# A nanobody against the anti-sigma factor antagonist of Xylanibacillus composti

The surface this nanobody covers combines helical faces with the loops beside them, offering nonpolar side chains, exposed backbone and several charged groups. It belongs to the anti-sigma factor antagonist of Xylanibacillus composti, and the sequence shown may be one domain of that protein.

Target: MKQVKFQVRTEETEQKITIVAEGELDLSTAPKLTEVIGQSVGRTDKLLEMDLGALQYIDSTGLGVMISMLKERDRLNAGVAISNIPPKIKRLFDITGVSRFLGGSRQ

Starting nanobody: QVQLVETGGGLVQAGGSLRLSCAASGNIFGIEVMGWFRQAPGKQRELVAAILLNGVTNYADSVKGRFTISRDNTKGSVYLQMNSLKPEDTAVYYCAAMRLGRLDDDYPYWGRGTQVTVSS

In silico complex, binder last:
Amino acid sequence: MKQVKFQVRTEETEQKITIVAEGELDLSTAPKLTEVIGQSVGRTDKLLEMDLGALQYIDSTGLGVMISMLKERDRLNAGVAISNIPPKIKRLFDITGVSRFLGGSRQ
Amino acid sequence: QVQLVETGGGLVQAGGSLRLSCAASGNIFGIEVMGWFRQAPGKQRELVAAILLNGVTNYADSVKGRFTISRDNTKGSVYLQMNSLKPEDTAVYYCAAMRLGRLDDDYPYWGRGTQVTVSS
Repeated sequence: MKQVKFQVRTEETEQKITIVAEGELDLSTAPKLTEVIGQSVGRTDKLLEMDLGALQYIDSTGLGVMISMLKERDRLNAGVAISNIPPKIKRLFDITGVSRFLGGSRQ
Repeated sequence: QVQLVETGGGLVQAGGSLRLSCAASGNIFGIEVMGWFRQAPGKQRELVAAILLNGVTNYADSVKGRFTISRDNTKGSVYLQMNSLKPEDTAVYYCAAMRLGRLDDDYPYWGRGTQVTVSS
């Protein structure tokens, strides 16, 4: 079985900061995502976007990190979005009730 | 395959309490998210509460402070303690569960639902 390294990077424009997550997000790799989120989450002057198009695996630790980011942006009254959401992640957000924090369609 | 069975529904007077239980059976390994939804007649199904394997919870605003979700990970069970019930809480309550892991190979599971009726 080929393993895909977890990689995370940011891209910034005048309007937004995009965190791009790739590979397997689990207990061993979640700290890397948490660090990158921590560098961006307080930037309330920009939209914070997380791109999940290359994400292949997630466990409860990884899901918790994403939910925490969404809740913190909501607490700060700051824009947040998740793009290229894998269908399973979309269903997880629906079942956990965090879909209401997602950009594009505010509830 | 996972089957979810809700129990604990019924008729209760406003201000009363009920405790809902959901038992998961079958291949329950890897179920990381469990939760409760409700649907009143003529309305869309809405989240009530969810709980992750690691204990993180989320609640609908309409039930915060009145309802408490909990789970027993060894039994694969999830519970909803409903206090200070109001007529507007009247609905069919559904248990839901989902595995995490690979993002290309799984579906959410739903129970059949249990009726909760709160009389004024």

All structures and binding outcomes here are computational estimates, and none has been measured. Each design is made from, and compared with, the best one so far, called the baseline. Residues belong to the nanobody unless marked as the target's, and numbering runs sequentially along each chain, without an antibody numbering scheme.

## CDR2 and its neighbouring loops

Would changing Asn58 to His in CDR2 make the nanobody bind better or worse?

Result: Neither; predicted binding is about the same. Asn58 hydrogen bonds to the backbone of target Thr96, whereas His bonds to the backbone of target Ile95 and packs against that residue. One polar contact seems to substitute for another, and the baseline keeps Asn.

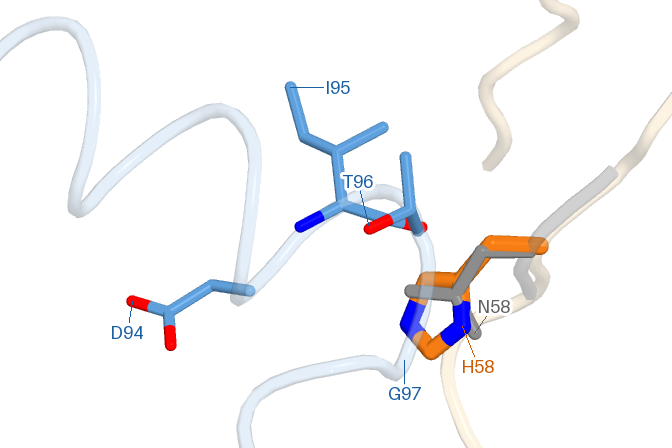
Asn58 to His near target Ile95 and Thr96, with the old side chain gray, the new one orange and target residues blue. Throughout, dashed lines are the polar contacts of just the one model drawn; the text counts only contacts that most of the models share.

What would you expect Asn54 to Leu in CDR2, together with Tyr107 to Trp in CDR3, to do to binding?

Result: Probably nothing, by the prediction. Leu cannot make Asn54's hydrogen bond to the backbone of target Ser60, while the larger Trp rests against target Arg91, which Tyr only grazes. These changes may cancel or may both matter little. Neither is kept.

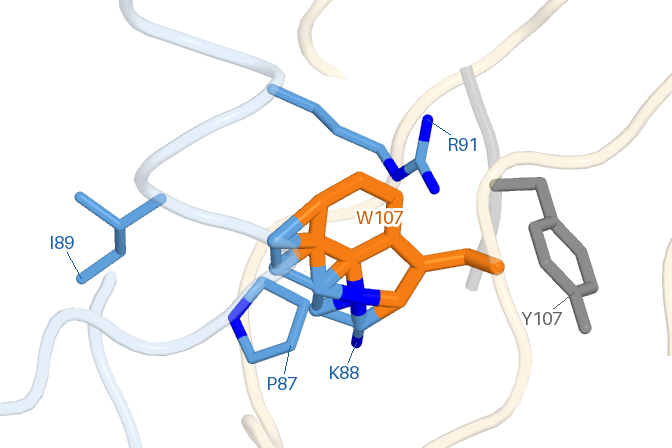
Tyr107 to Trp beside target Lys88 and Arg91.

True or false: Leu52 to Pro with Asn58 to Thr, both in CDR2, strengthens binding.

Result: False; modelled binding is essentially unchanged. Leu52's packing on target Leu63 and Asn58's hydrogen bond give way to glancing contacts around target Ile95 and Thr96. The contacts do not explain why this costs so little, and the baseline stands.

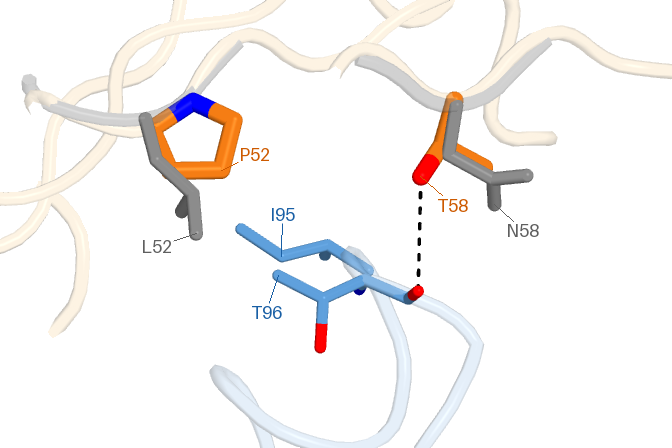
Leu52 to Pro and Asn58 to Thr near target Ile95 and Thr96.

Does Ile31 to Leu in CDR1, combined with Arg99 to Lys in CDR3, favour or disfavour binding?

Result: It is predicted to do neither. Position 31 has no stable contact in either form, and position 99 bonds to target Lys88 through its backbone, which Lys preserves. Both conservative edits are set aside.

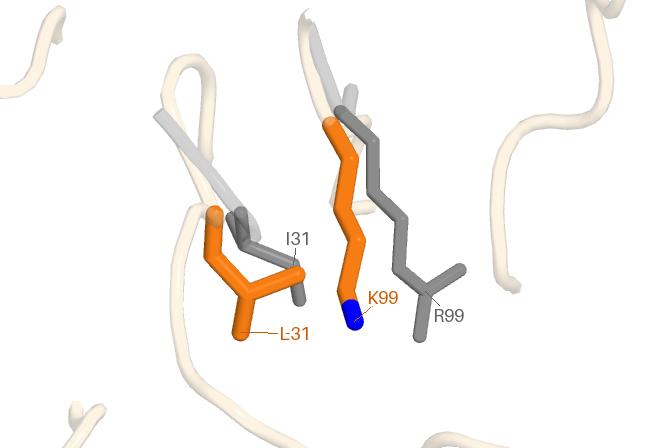
Ile31 to Leu and Arg99 to Lys, with no target residue near enough to draw.

Would Arg99 to Asn alone bind better or worse than the baseline?

Result: About the same, as computed. The backbone hydrogen bond to target Lys88 persists with a shorter, neutral side chain, suggesting that the positive charge is dispensable. The starting nanobody remains the baseline.

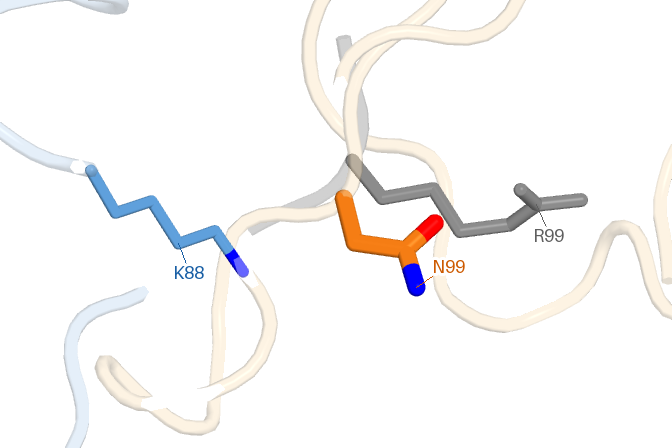
Arg99 to Asn beside target Lys88.

## The CDR3 tip and CDR1

What might Arg102 to Tyr in CDR3 do to the strength of binding?

Result: It is predicted to strengthen it. Arg forms a salt bridge with target Glu24 and packs on target Tyr57. Tyr hydrogen bonds to target Glu24 and packs against both residues, keeping the backbone bond to target Lys88. A ring with a polar tip may fit this patch better than a flexible charged chain. Tyr102 enters the baseline.

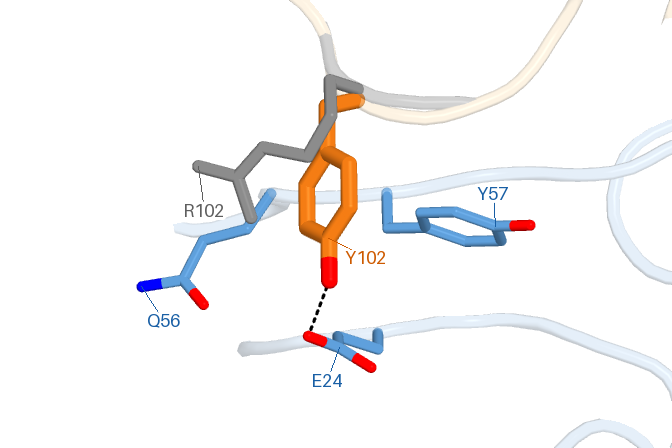
Arg102 to Tyr beside target Glu24, Gln56 and Tyr57.

True or false: Val33 to Gln in CDR1 improves binding.

Result: False; predicted binding gets weaker. Val packs on target Thr96, but Gln only brushes target Leu92 and Ile95. The nanobody shifts, losing Glu32's hydrogen bonds to target Ser60 and framework Phe37's contact with target Ile95. A longer polar chain probably suits this greasy spot poorly, so Val stays.

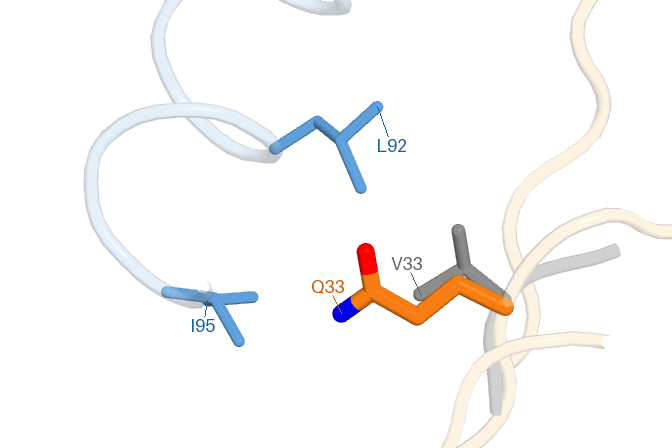
Val33 to Gln near target Leu92 and Ile95.

Is Phe29 to Ser, also in CDR1, favourable or unfavourable for binding?

Result: Favourable, in the model. Neither residue makes lasting contact with the target, so direct contacts offer no explanation. Elsewhere, Leu52 gains packing on target Ser60 and Ile67, and Asn58 on target Lys71, while Val33 leaves target Thr96. The effect may come from how the loops settle. Ser29 is carried forward.

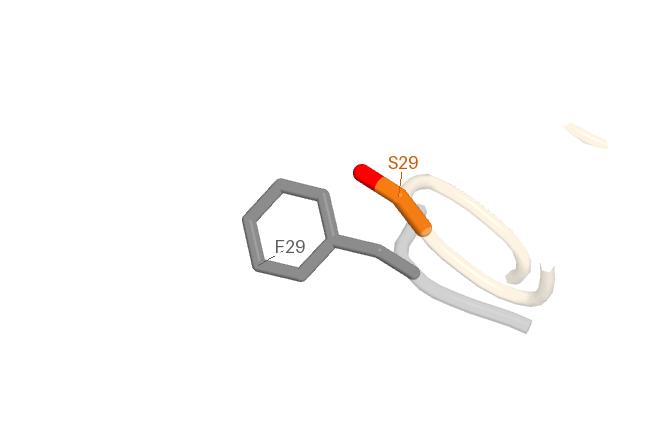
Phe29 to Ser, with no target residue close enough to show.

## Around target Ser60 and Arg91

Would Asn54 to Arg in CDR2 bind the target better or worse?

Result: Worse, according to the prediction. Arg still packs on target Ser60 but loses Asn's hydrogen bond to its backbone. The earlier design with Leu54 also lacked that bond without a net penalty, so Arg's length or charge may be the difficulty. Asn is retained.

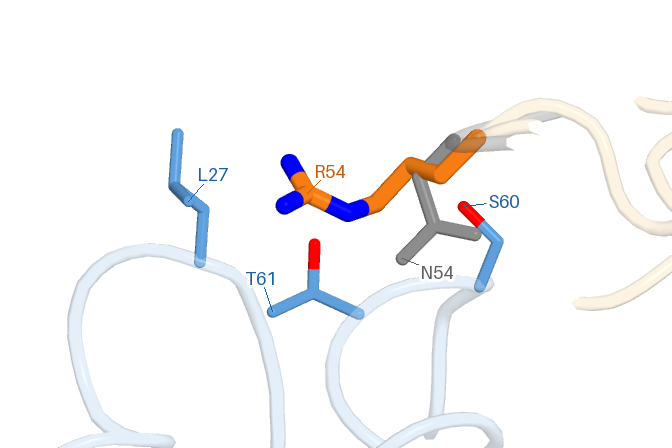
Asn54 to Arg near target Leu27, Ser60 and Thr61.

What would you expect from Leu53 to Phe in CDR2 together with Arg99 to Leu in CDR3?

Result: Much weaker predicted binding. Position 53 still just grazes target Ser60, and position 99 keeps its backbone bond. The losses lie elsewhere: Glu32's bond to the backbone of target Ser60, and the salt bridges from Asp105 to target Arg91 and from Asp106 to target Lys88. Either edit could be responsible, and both are dropped.

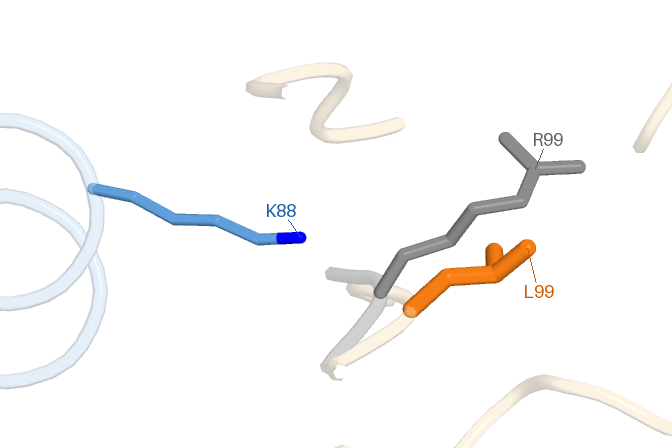
Arg99 to Leu beside target Lys88.

True or false: Ala50 to Thr in CDR2 with Leu100 to Ile in CDR3 strengthens binding.

Result: False; computed binding is far weaker. Thr50 packs on target Thr96 as Ala does. Ile100 keeps Leu's contacts with target Ile58, Asp59, Leu63 and Leu92 but loses target Ser60, as do Glu32's hydrogen bonds. Altered side-chain shape may disturb the fit, though the blame cannot be assigned to one edit. The baseline is unchanged.

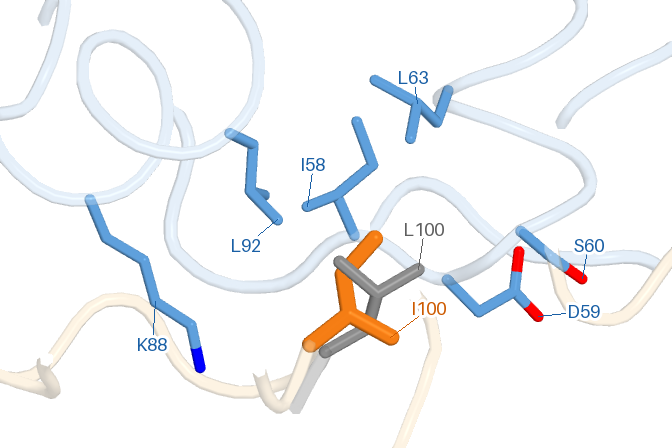
Leu100 to Ile among target Ile58, Asp59, Ser60, Leu63 and Leu92.

Does Tyr107 to Ala in CDR3 favour or disfavour binding?

Result: It is predicted to favour binding. Tyr packs on target Arg91 in this baseline, and Ala scarcely reaches it. Meanwhile Asp104 gains a salt bridge with target Lys88, and Asp105 loses one with target Arg91. Removing the ring may let this acidic stretch settle better, and the earlier design with Trp also showed no benefit from bulk. Ala107 joins the baseline.

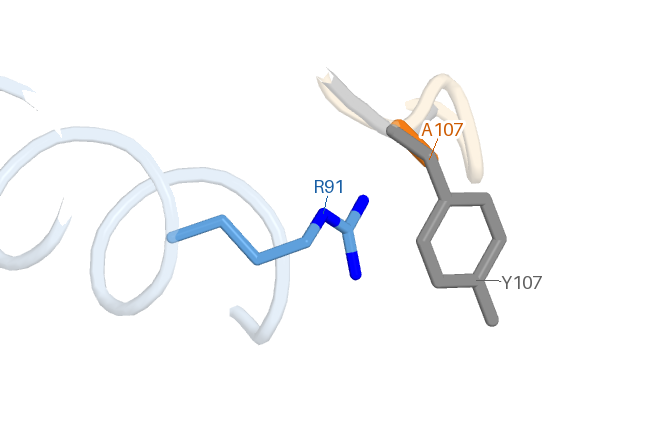
Tyr107 to Ala beside target Arg91.

Would Leu52 to Ile in CDR2, with Gly101 to Leu in CDR3, bind better or worse?

Result: Far worse in the prediction, which finds no reliable bound arrangement. In the baseline, Leu52 packs on target Ser60 and Leu63, and Gly101 bonds backbone to backbone with target Ile58. Such a close approach may leave no room for a side chain at 101, but neither edit is tested alone. Both are discarded.

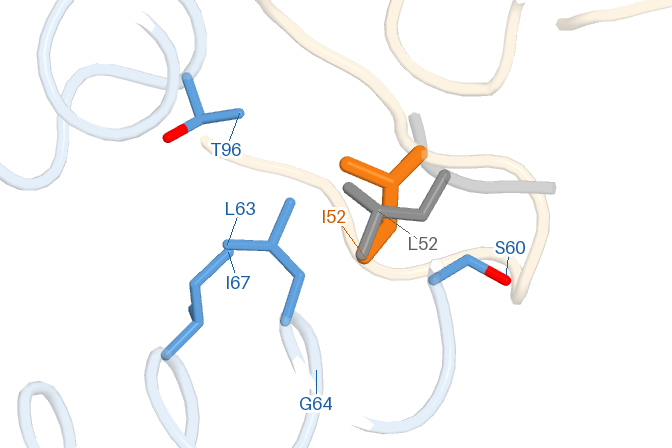
Leu52 to Ile near target Ser60, Leu63 and Ile67.

What effect, if any, would Leu53 to Arg in CDR2 have on binding?

Result: It is expected to weaken it greatly. Both residues only skim target Ser60, so their own contacts explain little. Glu32 loses its bond to that residue's backbone, as in the design with Phe53, hinting that Leu53 supports the neighbouring loop. Leu stays.

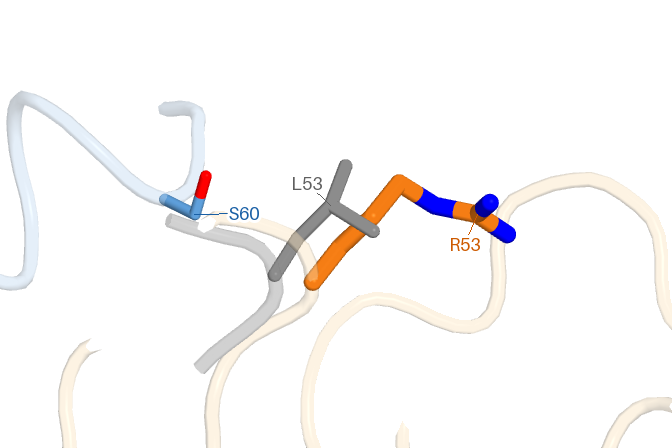
Leu53 to Arg beside target Ser60.

## Around target Ile95 and Thr96

True or false: Met98 to Leu in CDR3 strengthens binding.

Result: False; modelled binding weakens. Met lies across target Lys88, Arg91, Leu92 and Ile95, whereas Leu misses Ile95. Glu32 and Asn58 also lose bonds to the target backbone. The longer, unbranched Met probably follows this helix better, and it is kept.

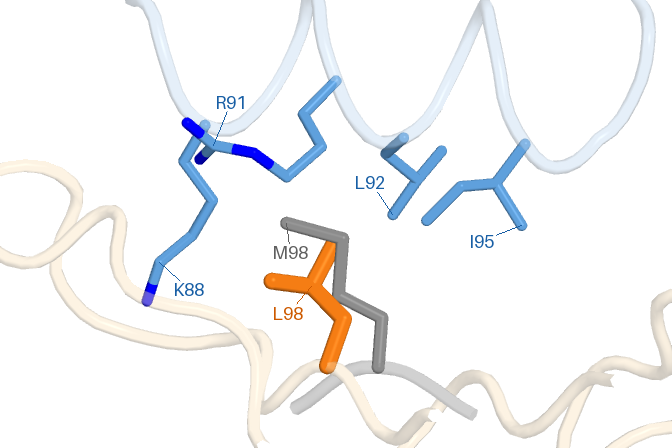
Met98 to Leu against target Lys88, Arg91, Leu92 and Ile95.

Does Asn58 to Ser in CDR2 help or hinder binding?

Result: It is predicted to hinder it severely. In this baseline, Asn hydrogen bonds to target Lys71 and to the backbone of target Thr96 and Gly97. The shorter Ser keeps only the Thr96 bond. His and Thr were tolerated in the starting nanobody, where Asn did less, so this position's importance probably depends on the surrounding fit. Asn remains.

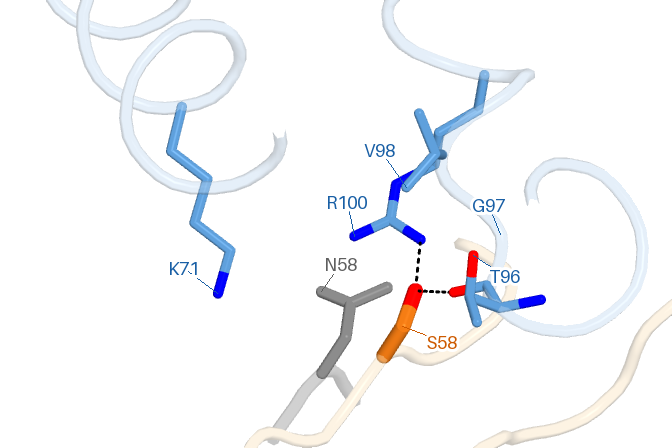
Asn58 to Ser near target Lys71, Thr96 and Gly97.

Would Pro108 to Asn in CDR3 bind better or worse than the baseline?

Result: Far worse, as computed. Pro packs on target Ile95, while Asn makes only a fleeting contact with target Arg91, and Met98 loses target Ile95 too. Proline's rigid, nonpolar ring probably both covers this patch and braces the loop. Pro is retained.

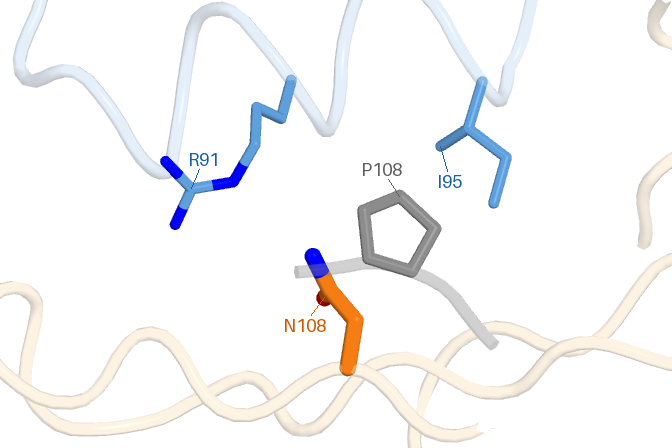
Pro108 to Asn near target Arg91 and Ile95.

What would you expect Ala96 to Val and Leu100 to Thr, both in CDR3, to do to binding?

Result: Together they are predicted to strengthen it. Val96 keeps Ala's contact with target Ile95 using a larger nonpolar group, and Val33 gains packing on target Leu92 and Ile95. Thr100 gives up Leu's broad contacts and touches only target Asp59. Better packing around target Ile95 may outweigh that loss, but neither edit can be credited alone. Both are carried forward.

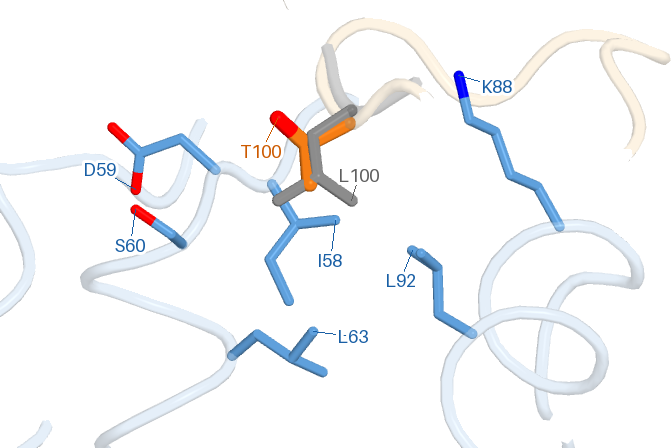
Leu100 to Thr near target Ile58, Asp59, Ser60, Leu63 and Leu92.

## The complete interface

The best design overall combines Phe29 to Ser, Ala96 to Val, Leu100 to Thr, Arg102 to Tyr and Tyr107 to Ala. It is predicted to bind far better than the starting nanobody, with a confidently modelled interface.

Final nanobody: QVQLVETGGGLVQAGGSLRLSCAASGNISGIEVMGWFRQAPGKQRELVAAILLNGVTNYADSVKGRFTISRDNTKGSVYLQMNSLKPEDTAVYYCVAMRTGYLDDDAPYWGRGTQVTVSS

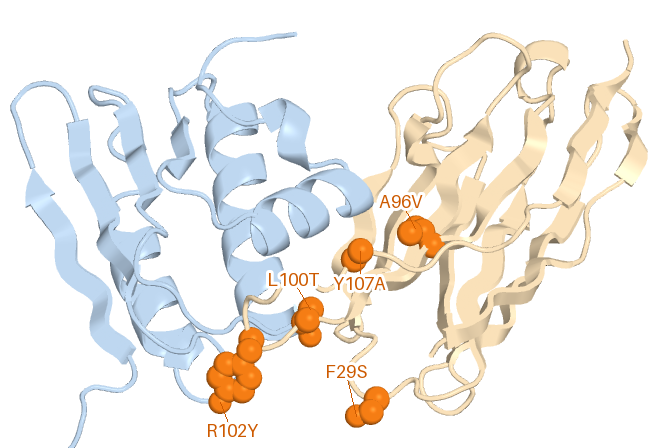
The final complex, with the target pale blue, the nanobody pale orange and side chains that differ from the start as orange spheres.

The predictions favour nonpolar cover over target Leu92, Ile95 and Thr96, supplied by Val33, Phe37, Leu47, Ala50, Val96, the long Met98 and the rigid Pro108. Along the target's loops, they favour Tyr102 against target Glu24 and Tyr57, flanked by the backbone bonds of Gly101 and Leu103, although those two residues are never varied alone.

Polar groups complete the preferred interface. Asn58 reaches the backbone of target Thr96 and Gly97, Asp104 pairs with target Lys88, and Glu32 bonds to target Ser60. Every design noted above as losing Glu32's bond to that backbone has weaker predicted binding.

Small residues are favoured at 29 and 107, while 99 accepts Arg, Lys or Asn. The predictions argue against Gln at 33, Arg at 53 or 54, Ser at 58, Leu at 98 and Asn at 108. They also call for caution with the paired edits at 53 and 99, 50 and 100, and 52 and 101, whose separate effects remain unresolved.